# Antibody Fv variants against a Leeuwenhoekiella prophage protein

The binder, an antibody Fv, covers a patch of strands and loops on a prophage protein from Leeuwenhoekiella. VH sits over a turn carrying acidic and aromatic side chains, while VL lies along the neighbouring strands and reaches the end of a helix.

Target: MNLQSPTRNPLKRLRCKLFGHNYNLLRQYQTNKKEYECSCCKQQFTEDEHGYLAPLTPKLRRINEVMEKFYLFKHARRQSA

Starting design: VH: QVQLQESGPGLVKPSETLSLTCTVSGFSISNSAIHWVRQAPGKGLEWLGVIKSEGDTAYNTPFTSRLTISVDTSKNQFSLKLSSVTAADTAVYYCARVDKTALEHWGQGTLVTVSS VL: EIVLTQSPDFQSVTPKEKVTITCRASQSVGNYLHWYQQKPDQSPKLLIKHATTLQSGIPSRFSGSGSGTDFTLTINSLEAEDAATYYCQQNPNFTSTFGQGTKLEIK

Structure prediction before any mutation:
């Protein structure tokens, strides 16, 4: 399943925007960054700099993954010391 | 130390505009967000809206036609205006600073009474 | 709009007892649910953030649990100073709502 896909039903996306999304946790990175999916419209979200959920884009997903990779690299070095 | 202080007229006549100011200190206003919350006497908390220091706002639906929230970063002030007030708008008004969506710091509140 | 329904509306409690307050969201809010305490004539005070995280300076007798739609605030051994009204709040996005409140009194 493509986590970055836009909803295939724009009417559901508009309705969820007006009445609220039903957020289910998809992923939590070791950096504590979180990603969610709305169970109704299937739009995906990640946390912005203030902690609010904003649409998850392929760029933001890649940033979250890269930041986790750096986090794990730094902590693996400290553990092996 | 983070501080927020609401100020305003205390008494407002019906049909006029209620104007409040939230003066903040103890943190950088840049990249911050402030929520406005009110509480009618003997009632629960009612969320009014939020503003980021960059100017982005969101309002509680019943207030979208009457409510304006603004920021003046040079004065460390957030402002609220509520037009066409009635007795139902009598409440204690709070501003609160958000930290990762939680309202961590609250002002003391200011009572506004709408009366002829 | 996401509605938060608290239960109970009011509870009279004996000191040292365990108190449980619930908050039910009409739609899943993830863990973006916060708990506040308000004593008479005072501003609300943050107790629990993100459903389970105890705010700095809050006594450890307070705890939070839940995710999605069903949330619980627990006071493990009630103290007299805990007499107050308790509110839950959701805001996974830029907008927010509060529950109607739960008033606790000491017997």
């Amino acid at each position: 399943m493509n986590l970055q896909s836009p909803t295939r039903n724009p009417l559901k996306r508009l309705r969820c925007k007006l009445f609220g999304h039903n957020y289910n946790l998809l992923r939590q990175y070791q950096t504590n960054k979180k990603e969610y999916e709305c169970s109704c419209c299937k739009q995906q979200f990640t946390e912005d700099e203030h902690g609010y959920l904003a649409p998850l884009t392929p760029k933001l997903r890649r940033i979250n993954e890269v930041m986790e990779k750096f986090y794990l690299f730094k902590h693996a070095r400290r553990q092996s010391a | 130390q983070v501080q927020l202080q609401e100020s305003g007229p205390g008494l407002v006549k019906p049909s006029e505009t209620l104007s409040l100011t939230c003066t903040v200190s103890g943190f950088s206003i840049s990249n911050s967000a402030i929520h406005w919350v009110r509480q009618a006497p003997g009632k629960g908390l009612e969320w009014l809206g939020v503003i980021k220091s960059e100017g982005d706002t969101a309002y509680n639906t019943p207030f979208t036609s009457r409510l304006t929230i603004s920021v003046d970063t040079s004065k460390n002030q957030f402002s609220l205006k509520l037009s066409s007030v009635t007795a139902a708008d009598t409440a204690v008004y709070y501003c609160a600073r958000v930290d990762k969506t939680a309202l961590e710091h609250w002002g003391q509140g200011t009572l506004v009474t709408v009366s002829s | 709009e996401i509605v938060l329904t608290q239960s109970p509306d009011f509870q009279s409690v004996t000191p040292k007892e365990k108190v449980t307050i619930t908050c039910r969201a009409s739609q899943s809010v993830g863990n973006y649910l916060h708990w506040y305490q308000q004593k008479p004539d005072q501003s609300p005070k943050l107790l629990i953030k993100h459903a389970t995280t105890l705010q700095s300076g809050i006594p450890s007798r307070f705890s939070g649990s839940g995710s999605g739609t069903d949330f619980t605030l627990t006071i493990n051994s009630l103290e007299a100073e805990d007499a107050a009204t308790y509110y839950c709040q959701q805001n996974p996005n830029f907008t927010s709502t509060f529950g109607q409140g739960t008033k606790l009194e000491i017997k």

Numbering is sequential along each chain and follows no antibody scheme. All structures and outcomes here are computed, with no experimental measurement behind them. Each round makes one mutation in the incumbent, the best design so far, and compares the two.

## 1. VH Val98Trp

VH Val98, in CDR-H3, only grazes target Tyr52. Introducing Val98Trp improves predicted binding, and the variant becomes the incumbent. Trp98 packs against Tyr52 and hydrogen-bonds to the backbone of target His50. Nearby, VH Lys52, Glu54 and Lys100 gain contacts with the turn as VH Thr101 loses its own. The indole probably helps by combining a broad face with a hydrogen-bond donor.

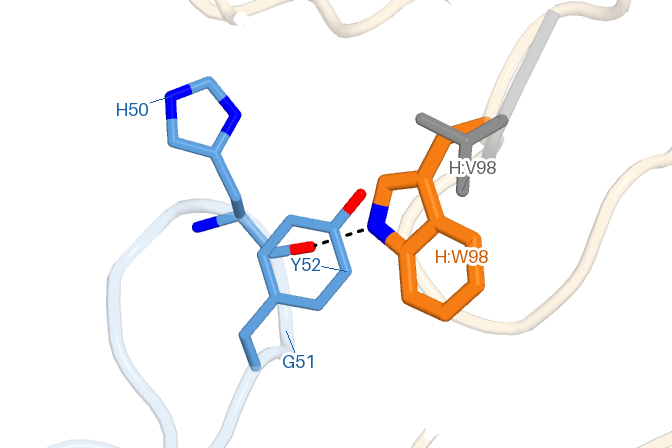
VH Val98Trp, with the old side chain in gray, the new one in orange, and target His50, Gly51 and Tyr52 in blue. In every panel, a dashed line is a polar contact in that particular model; the text goes by what most predictions agree on, which may be fewer bonds.

## 2. VL Ser28Phe

VL Ser28, in CDR-L1, lies against target Asn22 and hydrogen-bonds to it and to the backbone of target Tyr23. With Ser28Phe, the interaction is expected to be strongly disfavoured. No reliable binding pose emerges. A rigid ring may not fit where the backbones run so close.

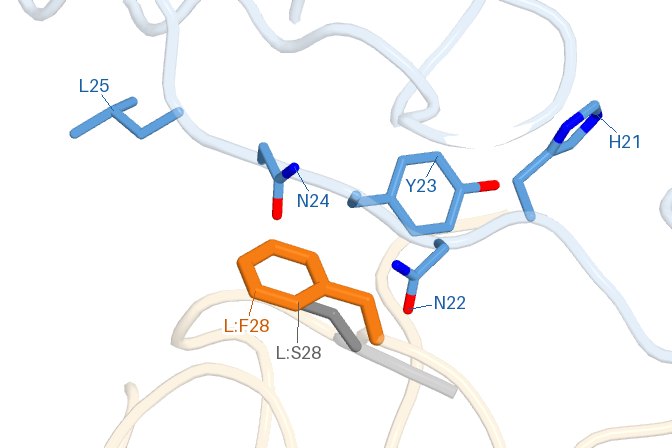
VL Ser28Phe beside target Asn22, Tyr23 and Asn24.

## 3. VH Trp98Leu

VH Trp98 rests on target Tyr52 and bonds to the target His50 backbone. The predicted effect of Trp98Leu is a large loss of binding. The complex cannot be modelled with confidence. Leucine is hydrophobic too, but presumably cannot replace the indole's flat face and NH.

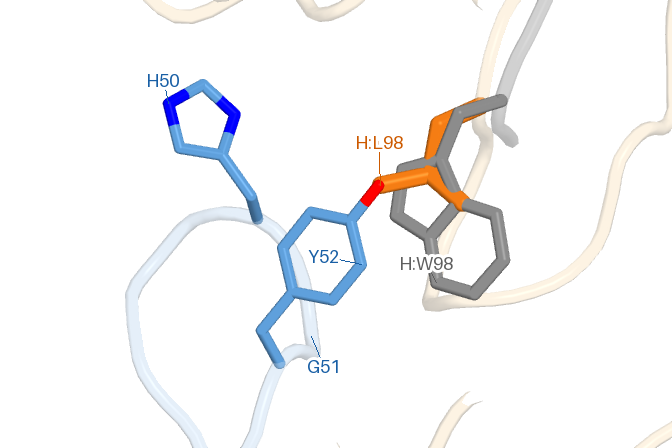
VH Trp98Leu with target His50, Gly51 and Tyr52.

## 4. VL Ser28Tyr

VL Ser28 touches target Asn22 and offers its hydroxyl to the target Tyr23 backbone. In the prediction, Ser28Tyr performs far worse than the incumbent. Its placement is uncertain, as with phenylalanine, suggesting that a hydroxyl does not make a ring acceptable here.

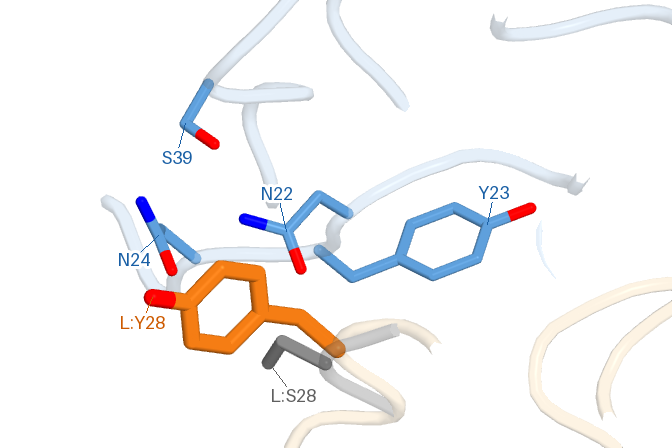
VL Ser28Tyr near target Asn22, Tyr23, Asn24 and Ser39.

## 5. VL Asn93Gly

VL Asn93, in CDR-L3, hydrogen-bonds to target Tyr23. Asn93Gly is a keeper: it is predicted to bind far better and becomes the incumbent. Gly93 only brushes target Tyr23, Tyr52 and Leu53, while VH Ala33 now packs against Tyr52. These contacts hardly explain so large a gain. Glycine's small size or backbone freedom may let the loop settle more comfortably.

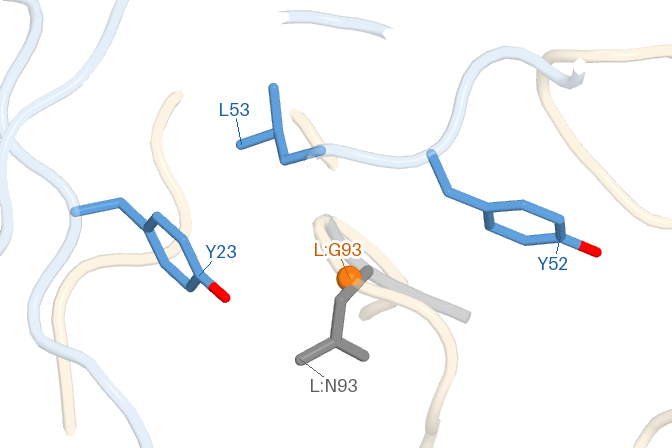
VL Asn93Gly among target Tyr23, Tyr52 and Leu53.

## 6. VH Trp98Met

VH Trp98 engages both target Tyr52 and the target His50 backbone. Introducing Trp98Met severely impairs modelled binding. Methionine packs against both residues but makes no hydrogen bond. VH Thr101 returns to the turn, while VH Ala33, VH Lys100 and VL Glu1 lose contacts. Flexible packing seems a poor substitute for the indole.

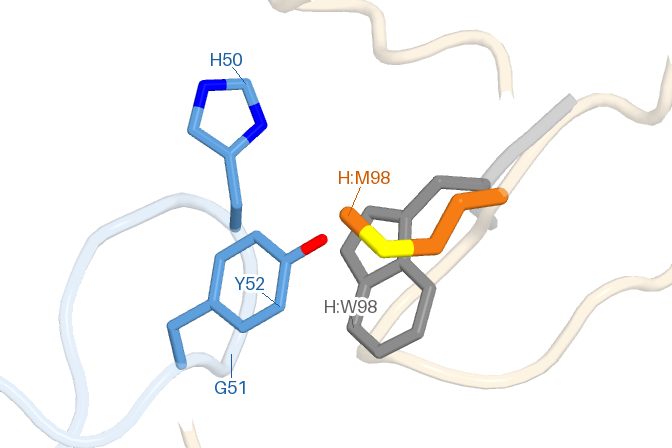
VH Trp98Met beside target His50, Gly51 and Tyr52.

## 7. VL Asn91Leu

VL Asn91, in CDR-L3, makes only marginal contact with target Tyr52. With Asn91Leu, the interaction is predicted to be heavily disfavoured. No dependable pose is found. So slight a contact does not explain this, though the asparagine may support the loop's shape.

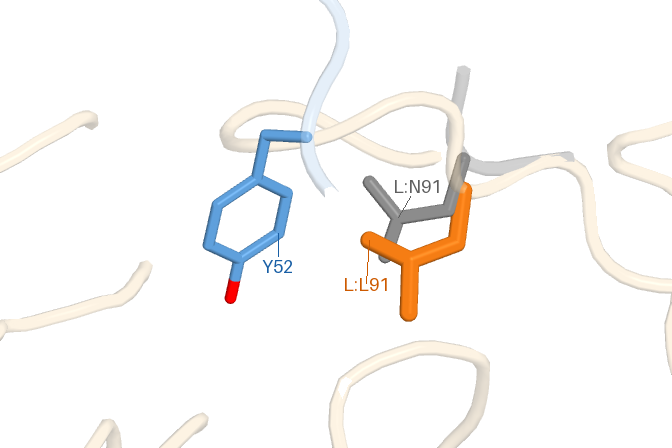
VL Asn91Leu next to target Tyr52.

## 8. VH Lys100Asn

VH Lys100, in CDR-H3, leans on target His50. The computed effect of Lys100Asn is to reduce binding. Asn100 still touches His50, but VH Ala33 loses its packing on target Tyr52. Removing a positive charge near target Asp48 and Glu49 is a plausible cause.

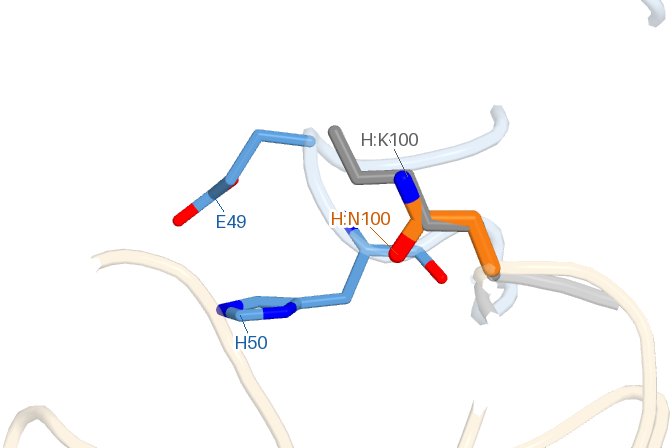
VH Lys100Asn with target Glu49 and His50.

## 9. VL Ser28Arg

VL Ser28 hydrogen-bonds to target Asn22 and Tyr23. Ser28Arg is predicted to outperform the incumbent and takes its place. Arg28 keeps the bonds made by its backbone and the packing on Asn22, trading serine's side-chain bond to Tyr23 for one to target Asn24. VL Pro92 loses its packing on target Leu53. Unlike an aromatic ring, the flexible arginine can probably bend clear of the paired backbones to reach a polar partner.

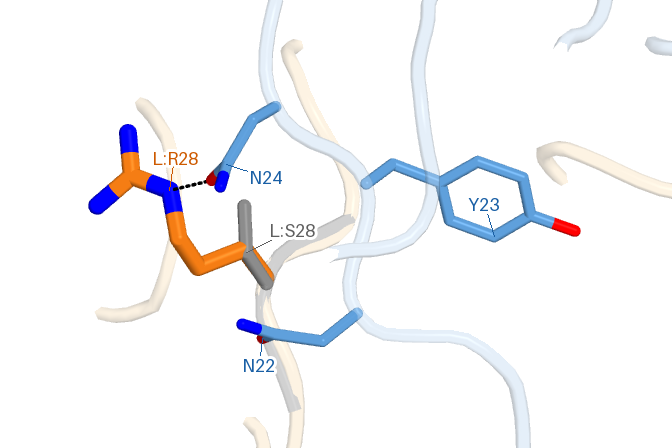
VL Ser28Arg alongside target Asn22, Tyr23 and Asn24.

## 10. VH Lys100Arg

In this incumbent, VH Lys100 touches target His50 and also hydrogen-bonds to the target Glu49 backbone. Lys100Arg brings no real gain or loss in predicted binding, so lysine stays. Arginine makes the same contacts, suggesting that either long, positive side chain serves.

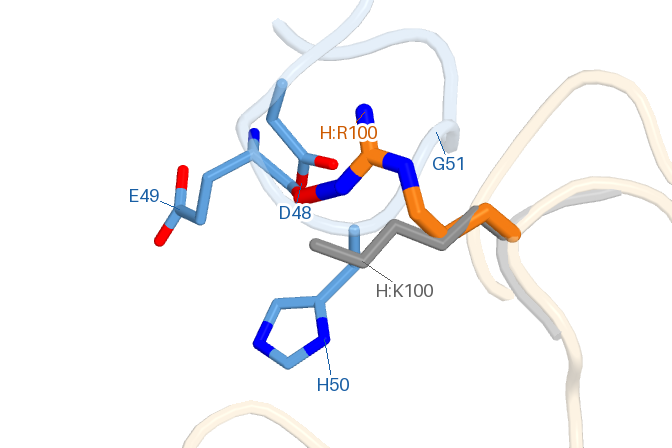
VH Lys100Arg near target Asp48, Glu49, His50 and Gly51.

## 11. VL Pro92Val

VL Pro92, in CDR-L3, sits against target Tyr23 and shares a backbone hydrogen bond with target Leu53. Introducing Pro92Val is expected to impair binding severely. The model cannot place the variant reliably. Proline's ring probably holds the backbone in position for that bond.

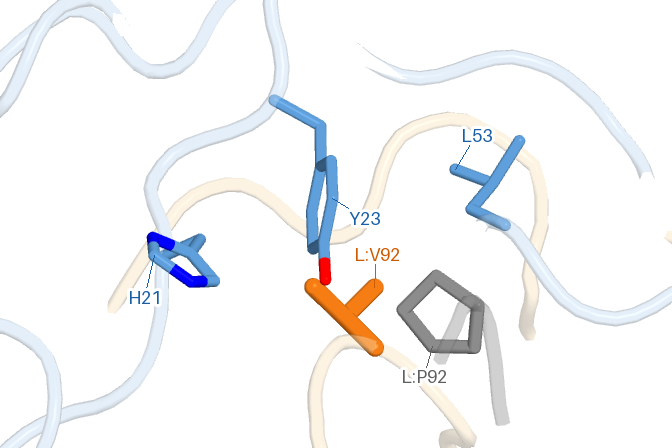
VL Pro92Val with target His21, Tyr23 and Leu53.

## 12. VH Lys100Asp

VH Lys100 contacts target His50 and the target Glu49 backbone. With Lys100Asp, the modelled interaction is strongly disfavoured. No convincing pose results, plausibly because aspartate repels the acidic turn. Charge fits the whole series: arginine holds level, neutral asparagine is worse, and aspartate is far worse.

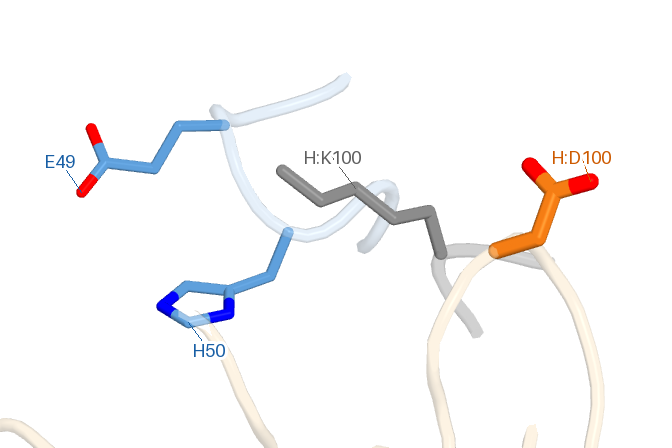
VH Lys100Asp beside target Glu49 and His50.

## 13. VH Lys52Asn

VH Lys52, in CDR-H2, forms a salt bridge with target Asp48 and lies across target His50 and Tyr52. The predicted effect of Lys52Asn is a sharp fall in binding. The Fv adopts a different pose, with Asn52 against target Leu18. The salt bridge likely helps fix the original orientation.

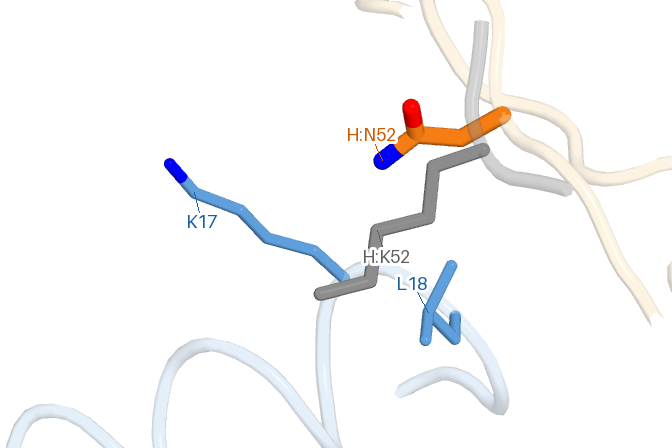
VH Lys52Asn with target Lys17 and Leu18.

## 14. VL Tyr32Ser

VL Tyr32, in CDR-L1, nestles against target Tyr36, Glu47 and Leu53 and hydrogen-bonds to Glu47. In the prediction, Tyr32Ser fares far worse than the incumbent. Its binding mode is unresolved. Serine keeps a hydroxyl but is probably too short to reach Glu47 or cover the patch.

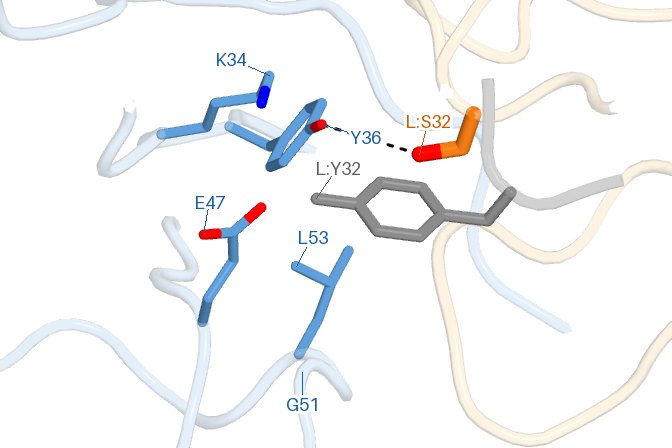
VL Tyr32Ser near target Tyr36, Glu47 and Leu53.

## 15. VH Trp98Val

This mutation restores the starting residue where VH Trp98 meets target His50 and Tyr52. Trp98Val is one to drop, with weaker predicted binding. Valine only skims Tyr52, and VH Ala33, Lys52 and Glu54 lose contacts. Renewed packing by VH Thr101 and a bond from VL Asn31 to target Lys34 apparently do not make up for the indole.

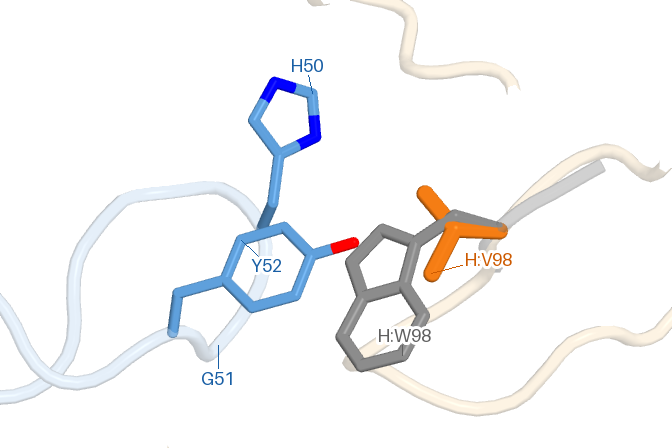
VH Trp98Val with target His50, Gly51 and Tyr52.

## 16. VL Tyr32Ile

VL Tyr32 spans target Tyr36 and Leu53 while bonding to target Glu47. Introducing Tyr32Ile greatly impairs computed binding. No trustworthy pose appears. Together with the serine result, this suggests that the site needs tyrosine's ring and reach, and perhaps its hydroxyl too.

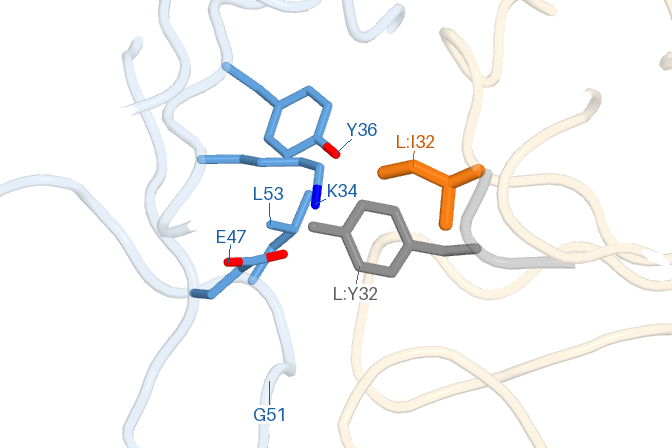
VL Tyr32Ile beside target Tyr36, Glu47 and Leu53.

## 17. VL Gly93Met

VL Gly93 lightly touches target Tyr23, Tyr52 and Leu53. With Gly93Met, the interaction is expected to be much less favourable. Methionine packs against target Tyr23, Phe45 and Leu53, and CDR-L1 gains contacts with target Phe19 and Gly20. However, VH Ala33, VL Glu1 and VL Ile2 lose contacts, so the added bulk probably shifts how the Fv sits.

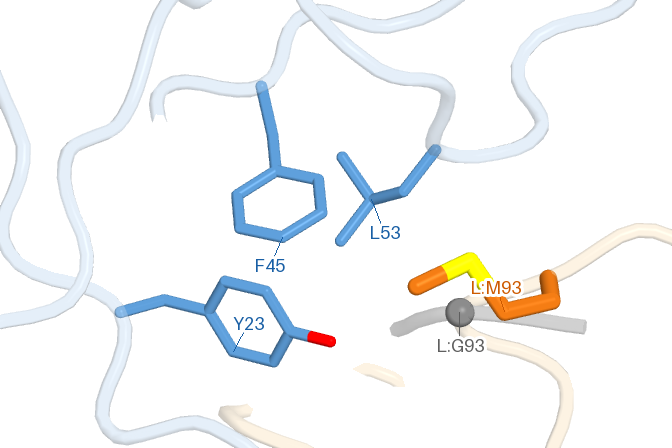
VL Gly93Met among target Tyr23, Phe45 and Leu53.

## 18. VL Val29Tyr

VL Val29, in CDR-L1, scarcely reaches target Tyr23. The modelled effect of Val29Tyr is a steep loss of binding. The pose is too uncertain for contacts to explain it. This position often points inward in antibodies, so a large ring may distort the loop.

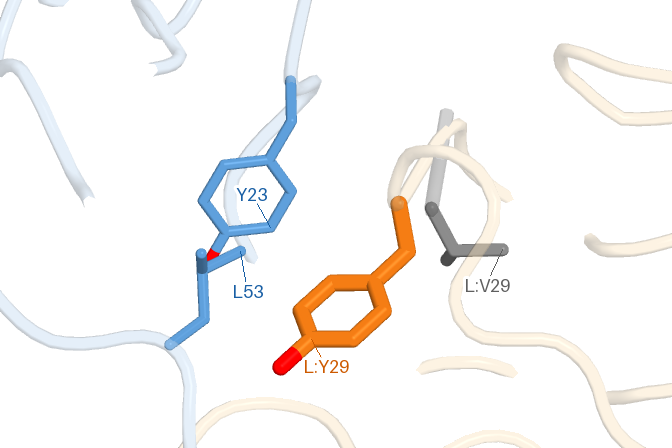
VL Val29Tyr near target Tyr23 and Leu53.

## The final design and what the target favours

The best design of the series carries VH Val98Trp and VL Ser28Arg/Asn93Gly. Its interface is modelled with confidence, and its predicted binding is far better than that of the starting design.

Final design: VH: QVQLQESGPGLVKPSETLSLTCTVSGFSISNSAIHWVRQAPGKGLEWLGVIKSEGDTAYNTPFTSRLTISVDTSKNQFSLKLSSVTAADTAVYYCARWDKTALEHWGQGTLVTVSS VL: EIVLTQSPDFQSVTPKEKVTITCRASQRVGNYLHWYQQKPDQSPKLLIKHATTLQSGIPSRFSGSGSGTDFTLTINSLEAEDAATYYCQQNPGFTSTFGQGTKLEIK

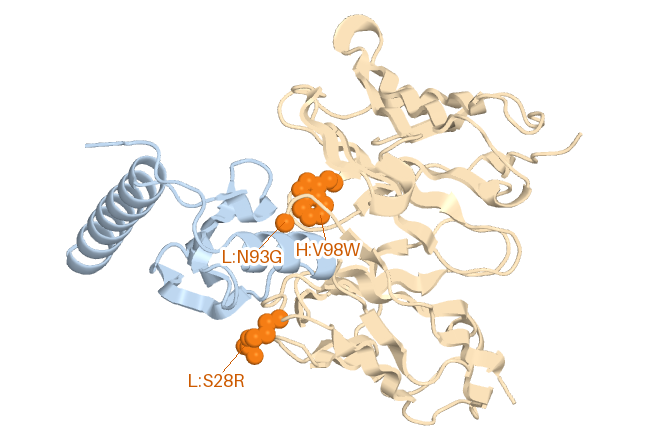
The final complex, with the target in pale blue, the binder in pale orange, and side chains that differ from the start as orange spheres.

The predictions favour a binder that surrounds target Tyr52, here with VH Trp98, Ala33, His35 and Lys52 and VL Phe94. At VH 98, tryptophan outranks every aliphatic residue tried. The adjoining acidic turn suits long, positive side chains: lysine at VH 52, and lysine or arginine at VH 100.

Along the strands, the predictions favour tyrosine at VL 32, a flexible, polar arginine at VL 28, and proline followed by glycine at VL 92 and 93. They argue against aromatic rings at VL 28 and 29, leucine at VL 91, and loss or reversal of the positive charges in VH. They also argue against bulk at VL 93, even when it brings new contacts.